A nanobody against uroporphyrin-III methyltransferase

The target is a bacterial uroporphyrin-III methyltransferase, or possibly one domain of it. Its site combines the N-terminal strand, the C-terminal helix and nearby loop residues.

Target sequence: MEILEKRIYEKAEKEDGFRILVDRLWPRGMKKEDAHIDLWAKEIAPSNELRKSYHGKEIDFEEFNAKYLKELNENPETEAFLNQIKKHKTITLMTCVKDITISEVPVLKVFLIKKLL

Starting nanobody: QVQLVETGGGLVQPGGSLRLSCTASGFTLSDFAMRWVRQAPGKGLEWLSGILPDDGFKTYADSVKGRFTISRDNAKNTLYLQMNSLQPDDTAVYFCAALEIRPINSSRVVMQDKYWGQGTQVTVSS

Structure prediction before any mutation:
């Protein structure tokens, strides 16, 4: 299995495989017909409360990482999400966040590596 | 030459225990995620357990959780599976595998089974 990270505003490519938007809110200025997503996994995205705390700078990335991992482990939708992505050789985790390295995407990627072990 | 060799299989009575060993040659076992997998007669492959490199994070299938324990000895370049409370439906060929988790670049990671052992037979029968 391959796991890719991409901004949703980048051009969709065949090599992306199963394309998954992992933001809770739909990206501003993106039409659904142009997004070329296979799954909008908003139920897997950070909670609104966690997202607001992080964007409001009440918590840093380290605390965001720990809290998001806790949300993923306690989320009843996580098992269904894992079962769905296991069917694909290649998945791409997508976000509208400009700097992917400080988004939820790297946190989710590590979580998936451990769960798909 | 690269090799994984399983040992420690055999015949055991129900309720008994076995410890399987998987020794790596030609590569460093602790650089890989390691897995135990089994194949019962007429069945497909069943994933059992895995262990990450370095930090030793361990996972288990529900069917073996609490009965099986994965571990490794880096000095001996050897992976272990301690199997307790064995039952007839644990009868299978048991394989170890080395899983490569390879970052290609900052945006891509590949996970694939790279090396497999030949298997060792475990038979649980009265």
């Amino acid at each position: 299995m391959e796991i890719l990270e991409k901004r949703i505003y980048e051009k969709a490519e065949k090599e992306d495989g199963f394309r998954i938007l992992v933001d809770r809110l739909w990206p501003r200025g993106m039409k659904k017909e142009d997004a070329h997503i296979d799954l909008w996994a908003k139920e897997i995205a950070p909670s609104n409360e966690l997202r607001k705390s992080y964007h409001g700078k009440e918590i840093d990335f380290e605390e965001f990482n720990a809290k998001y991992l806790k949300e993923l482990n306690e989320n009843p939708e996580t098992e269904a999400f894992l079962n769905q992505i296991k069917k694909h050789k290649t998945i791409t985790l997508m976000t509208c966040v400009k700097d992917i390295t400080i988004s939820e995407v790297p946190v989710l990627k590590v979580f998936l590596i451990k769960k798909l072990l | 030459q690269v090799q994984l060799v399983e040992t420690g299989g055999g015949l055991v009575q129900p309720g008994g225990s076995l410890r399987l060993s998987c020794t790596a040659s030609g590569f460093t076992l602790s650089d890989f995620a390691m897995r135990w997998v089994r194949q019962a007669p007429g069945k497909g492959l069943e994933w059992l357990s895995g262990i990450l490199p370095d930090d030793g994070f361990k996972t288990y299938a529900d069917s073996v959780k609490g009965r099986f324990t994965i571990s490794r000895d880096n000095a001996k370049n050897t992976l272990y599976l301690q199997m307790n409370s064995l039952q007839p439906d644990d009868t299978a060929v048991y394989f170890c595998a080395a899983l490569e988790i390879r970052p290609i670049n900052s945006s891509r990671v590949v996970m694939q089974d790279k090396y497999w052992g030949q298997g060792t037979q475990v038979t649980v029968s009265s």

The nanobody's CDR3 loop pairs with the strand, while all three CDRs meet the helix. Numbering is sequential along each chain, and residues belong to the binder unless marked as the target's. All structures and effects on binding are computational judgments about a predicted interface, not measurements. Each variant is made from the best design so far, called the parent.

1. K58T in CDR2 and Q112E in CDR3 replace residues with no lasting target contact. When they are modeled, the stability of the complex is essentially unaffected, and the parent stays. Neither new residue engages the target, which probably explains the tolerance.

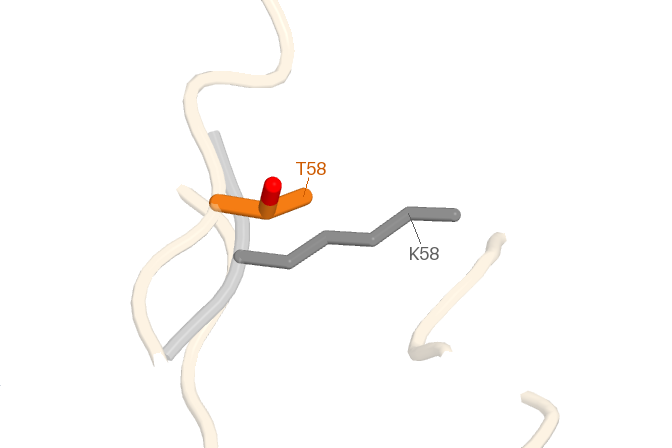
K58T, with no target residue near enough to draw; close-ups show old side chains in gray, new ones in orange and target residues in blue. Here and below, any dashes link polar atoms that lie close in one sampled model; the discussion ignores those that don't recur across predictions.

2. R35K alters a CDR1 arginine hydrogen-bonded to the backbone of target L116, and F57W enlarges a CDR2 ring lying against target K114. Versus the parent, the variant is predicted to bind about equally well and is not kept. W57 preserves the packing, while K35 loses the hydrogen bond and only grazes target L117, suggesting that this bond is dispensable.

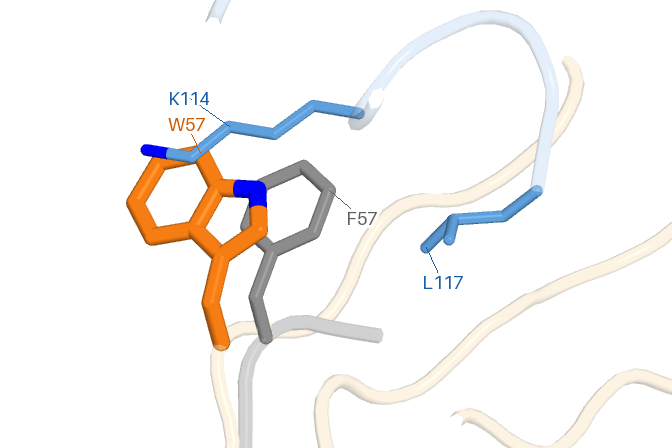
F57W beside target K114 and L117.

3. G50N adds a side chain in CDR2 near target L117, and R108Q neutralizes a CDR3 residue that salt-bridges target E2 and rests on target L4. The binder is predicted to be far looser than the parent. It cannot be placed reliably; crowding at position 50 or the lost charge could be responsible.

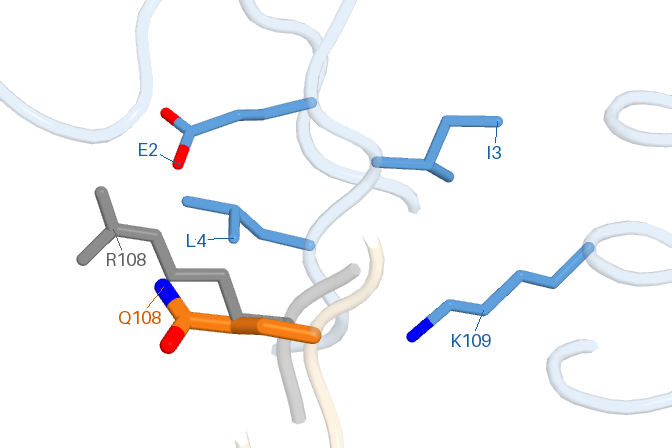
R108Q with target E2, I3 and L4.

4. A33M enlarges a CDR1 residue that brushes target L117, and V110M lengthens a CDR3 residue lying against target E2. Under these substitutions, predicted affinity goes down sharply. No dependable structure emerges, although methionine may be too large for the space beside the target's C-terminus.

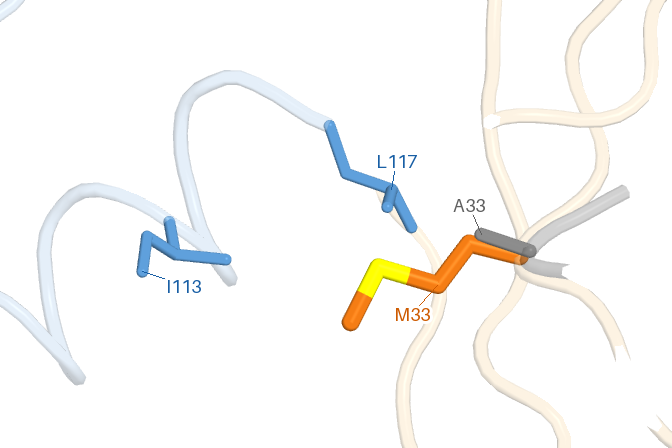
A33M near target I113 and L117.

5. F57M removes the ring against target K114, and T59G removes a CDR2 side chain that skims target K114 and L117. When introduced, they severely impair predicted binding. The binding mode becomes uncertain; lost aromatic packing and a more flexible backbone are both plausible causes.

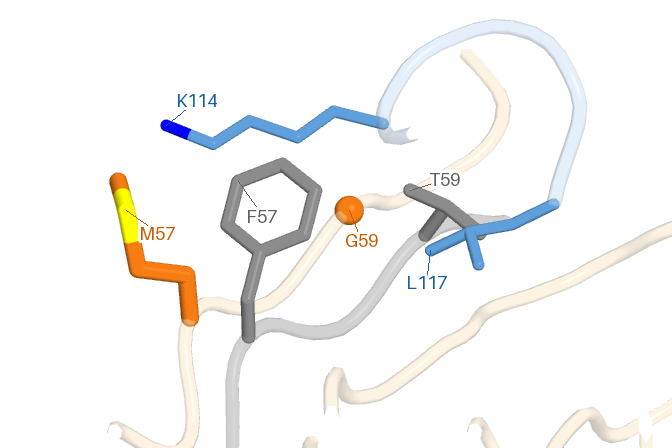
F57M and T59G with target K114 and L117.

6. A33I and T59W enlarge residues at the fringe of target L117. S107H and V109M alter CDR3 residues whose backbones pair with target E5 and I3, the valine also nestling among target I3, K109 and I113. Computed affinity stands far below the parent's. Without a trustworthy pose, overcrowding is only a guess.

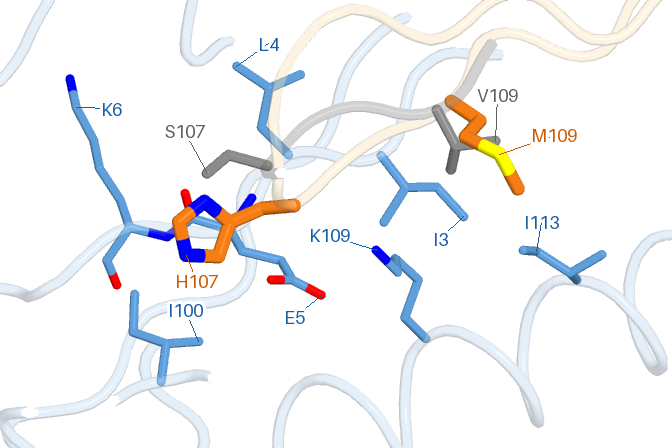
V109M and S107H, overlaid on the parent's pose, with target I3, E5, K109 and I113.

7. S107R replaces the serine paired with target E5, and K108 takes over through R108K from the arginine contacting target E2 and L4. In the model, the complex is stabilized, and this variant becomes the parent. R107 keeps the backbone bond, lies along target E5 and gains a salt bridge to target E10, while K108 retains the arginine's partners. The added charge pair is a likely reason, though neither substitution is tested alone.

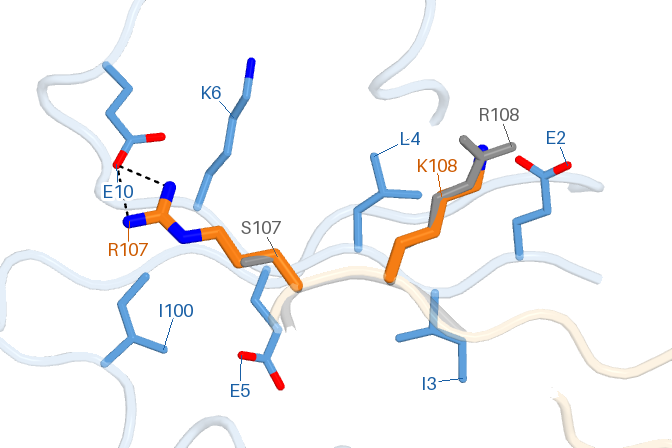
S107R and R108K with target E2, L4, E5 and E10.

8. S106T alters a CDR3 residue that grazes target E5, and V109K puts a charge where valine meets target I3 and K109. Versus the parent, the variant is predicted to bind much worse. T106 makes only glancing contact, and the new lysine keeps the backbone bond but loses the packing. It probably suits neither the hydrophobic target I3 nor the like-charged target K109.

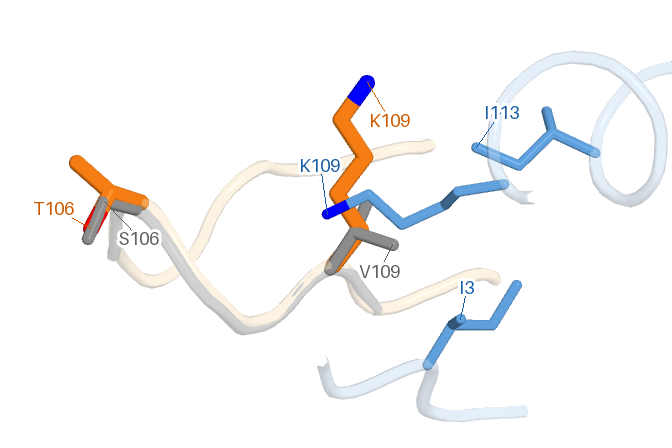
V109K and S106T with target I3, K109 and I113.

9. F57T shrinks the residue against target K114, and V110P replaces the valine against target E2. The prediction is a far looser binder, with no well-defined pose. Proline may distort the paired CDR3 strand, and threonine offers less packing surface than a ring.

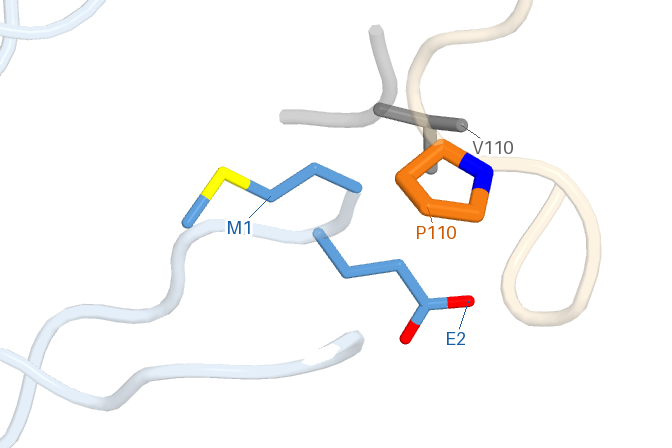
V110P, overlaid on the parent's pose, beside target M1 and E2.

10. In CDR3, L99I alters a residue against target L117, and M111L one that pairs with target M1 and touches target I113 and L116. R107S and K108R restore the starting residues opposite target E5 and E2. Under these substitutions, predicted affinity goes down. Contacts with target E10, L116 and L117 are lost from positions 107, 111 and 99, respectively, and any of these losses may contribute.

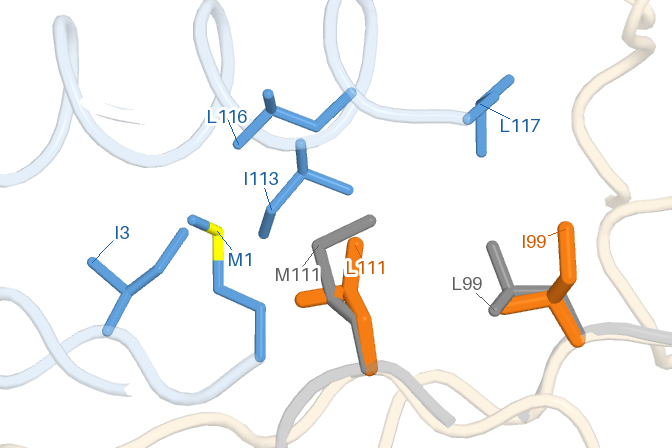
M111L and L99I with target M1, I113, L116 and L117.

11. R35F replaces the arginine contacting target L116 and L117, and R107W the one contacting target E5 and E10. Together they greatly impair modeled binding. No reliable arrangement is found; the rigid rings may fit poorly where flexible, charged side chains make polar contacts.

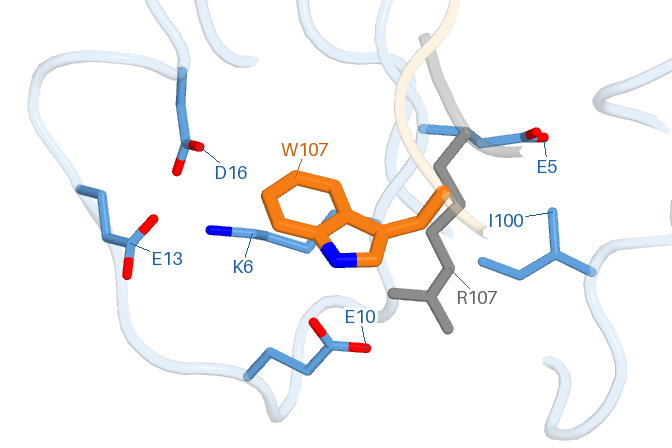
R107W with target E5, K6, E10 and I100.

12. I51F and L52Y place aromatic rings in CDR2, where I51 brushes target L117 and L52 rests on target K114 and L117. Predicted affinity stands above the parent's, and both are carried forward. F51 remains peripheral, but Y52 extends its packing to target I113, and R107 now also reaches target I100. Broader coverage of the helix plausibly explains the gain.

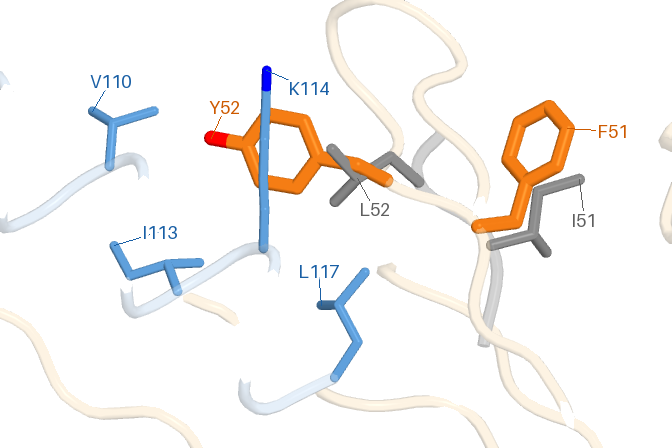
L52Y and I51F with target V110, I113, K114 and L117.

13. F57Y adds a hydroxyl to the ring against target K114, and Q112K changes a residue without lasting contact. When they are modeled, the complex is about as stable as before, and the parent stays. Y57 keeps the packing and hydrogen-bonds to target K115, perhaps merely replacing a bond to water.

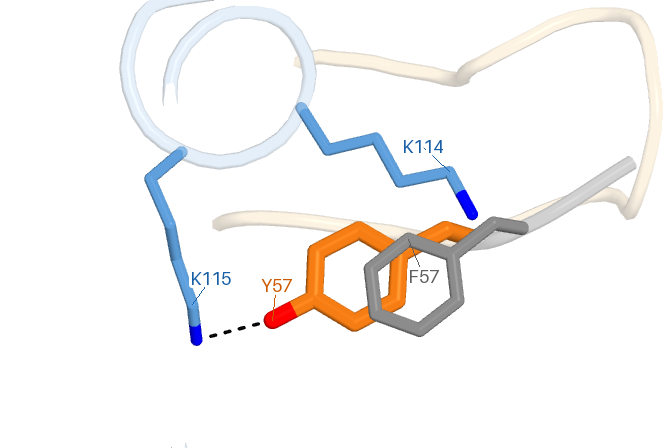
F57Y beside target K114 and K115.

14. A33G and L99M alter residues bordering target L117, V110I the residue against target E2, and M111L the one contacting target M1, I113 and L116. The binder is predicted to be tighter and becomes the parent. G33, M99 and L111 keep their predecessors' contacts, while I110 only skims target M1 and E2. The contacts do not explain the gain.

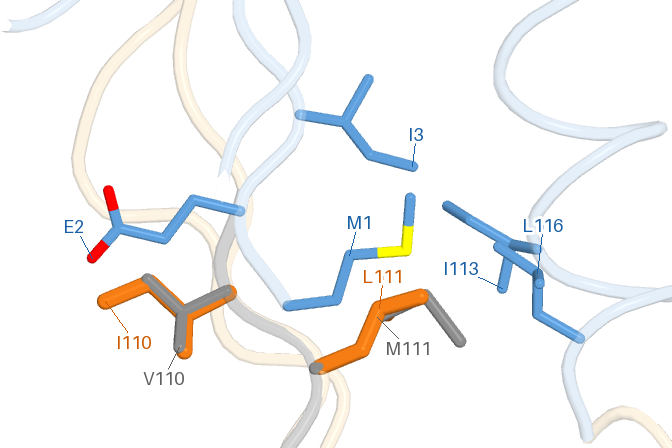
M111L and V110I with target M1, E2, I113 and L116.

15. V109W enlarges the valine against target I3 and K109, and L111D puts an acid where leucine meets target I113 and L116. Under this pair, computed affinity falls steeply, and no pose is dependable. Excess bulk and a charge against hydrophobic side chains are both likely liabilities.

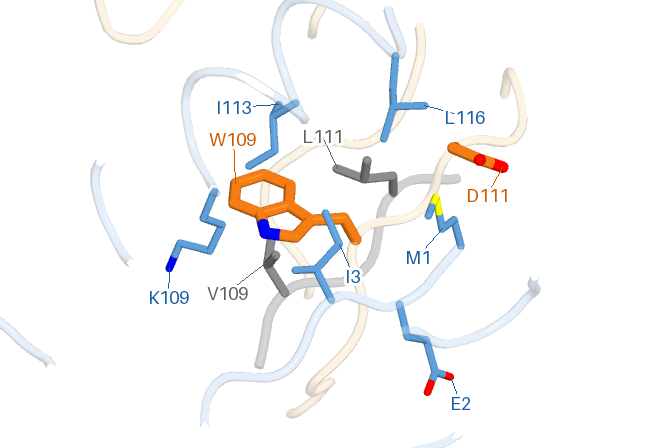
V109W and L111D, overlaid on the parent's pose, with target I3, K109, I113 and L116.

16. I101V and L111F resize CDR3 residues against target I113, while R107M and K108N remove the charges paired with target E10 and E2. When introduced, they strongly impair predicted binding. The binder's placement is unresolved, so lost salt bridges cannot be separated from disturbed packing.

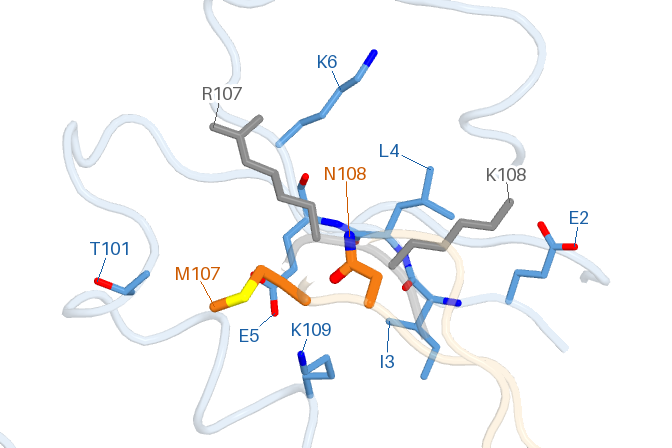
R107M and K108N, overlaid on the parent's pose, with target E2, L4 and E5.

17. D55S replaces a CDR2 aspartate salt-bridged to target K114, and R107F the arginine contacting target E5, E10 and I100. Expected affinity stands far below the parent's. S55 loses contact, and F107 keeps the backbone bond and lies against target E5, I100 and T101 without a salt bridge. Nearby, V109 gains packing with target I113 and K108 loses its packing with target E2. The missing charge pairs are the likeliest cause.

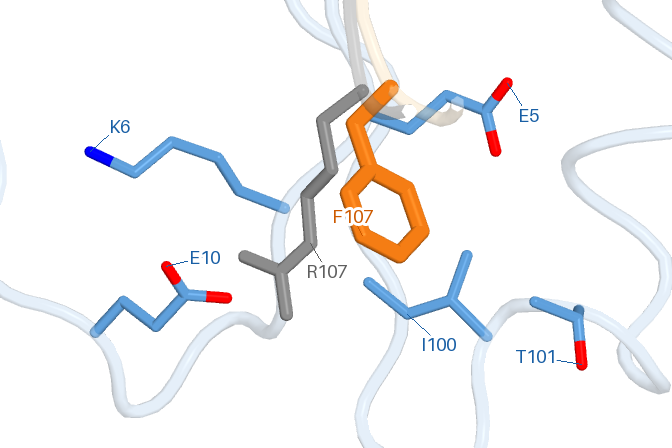
R107F with target E5, E10, I100 and T101.

18. R107F again replaces the arginine bridging to target E10, now with K108R opposite target E2 and L4. Versus the parent, the variant is predicted to bind about equally well and is not kept. F107 sits as in variant 17, and R108 bridges to target E2. Aromatic packing may offset the lost charge, which points to D55S as the main liability in variant 17, unless K108R compensates here.

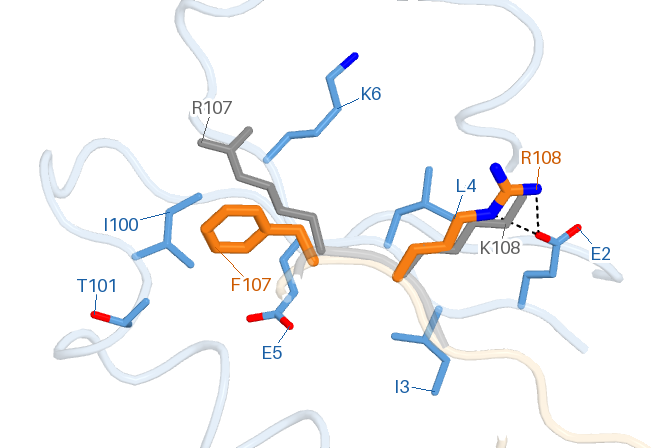
R107F and K108R with target E2, L4, E5, I100 and T101.

The best design is variant 14, which carries A33G, I51F, L52Y, L99M, S107R, R108K, V110I and M111L. Its interface is modeled with confidence, and it is predicted to bind far better than the starting nanobody.

Final sequence: QVQLVETGGGLVQPGGSLRLSCTASGFTLSDFGMRWVRQAPGKGLEWLSGFYPDDGFKTYADSVKGRFTISRDNAKNTLYLQMNSLQPDDTAVYFCAAMEIRPINSRKVILQDKYWGQGTQVTVSS

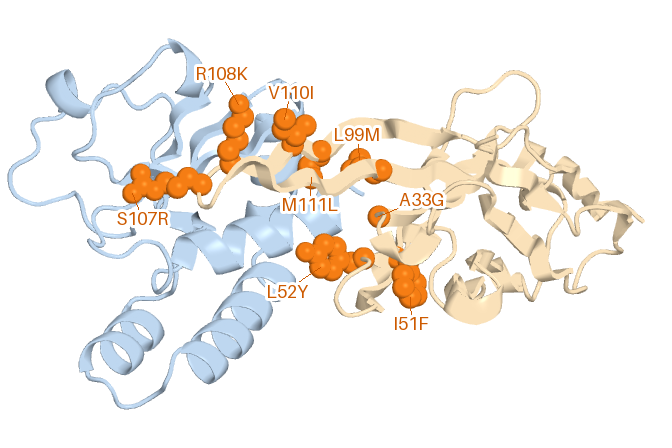
The final complex, with the target in pale blue, the binder in pale orange and side chains that differ from the start as orange spheres.

Along the target's strand, the predictions favor backbone pairing of binder positions 107, 109 and 111 with target E5, I3 and M1. They favor a compact valine at 109, leucine or methionine at 111, and lysine or arginine at 108 facing target E2. Position 107 suits an arginine reaching target E10, although phenylalanine serves comparably alongside R108.

At the target's helix and C-terminus, they favor aromatic rings at 52 and 57, an aspartate at 55 facing target K114, and hydrophobic side chains at 99 and 101 against target L117 and I113. Framework W47 also holds target L117.

The changes to avoid are inferred from combined substitutions: bulk at 33 or 50, bulk or charge at 109, proline at 110, an acid at 111, and loss of the ring at 57 or the charge at 55.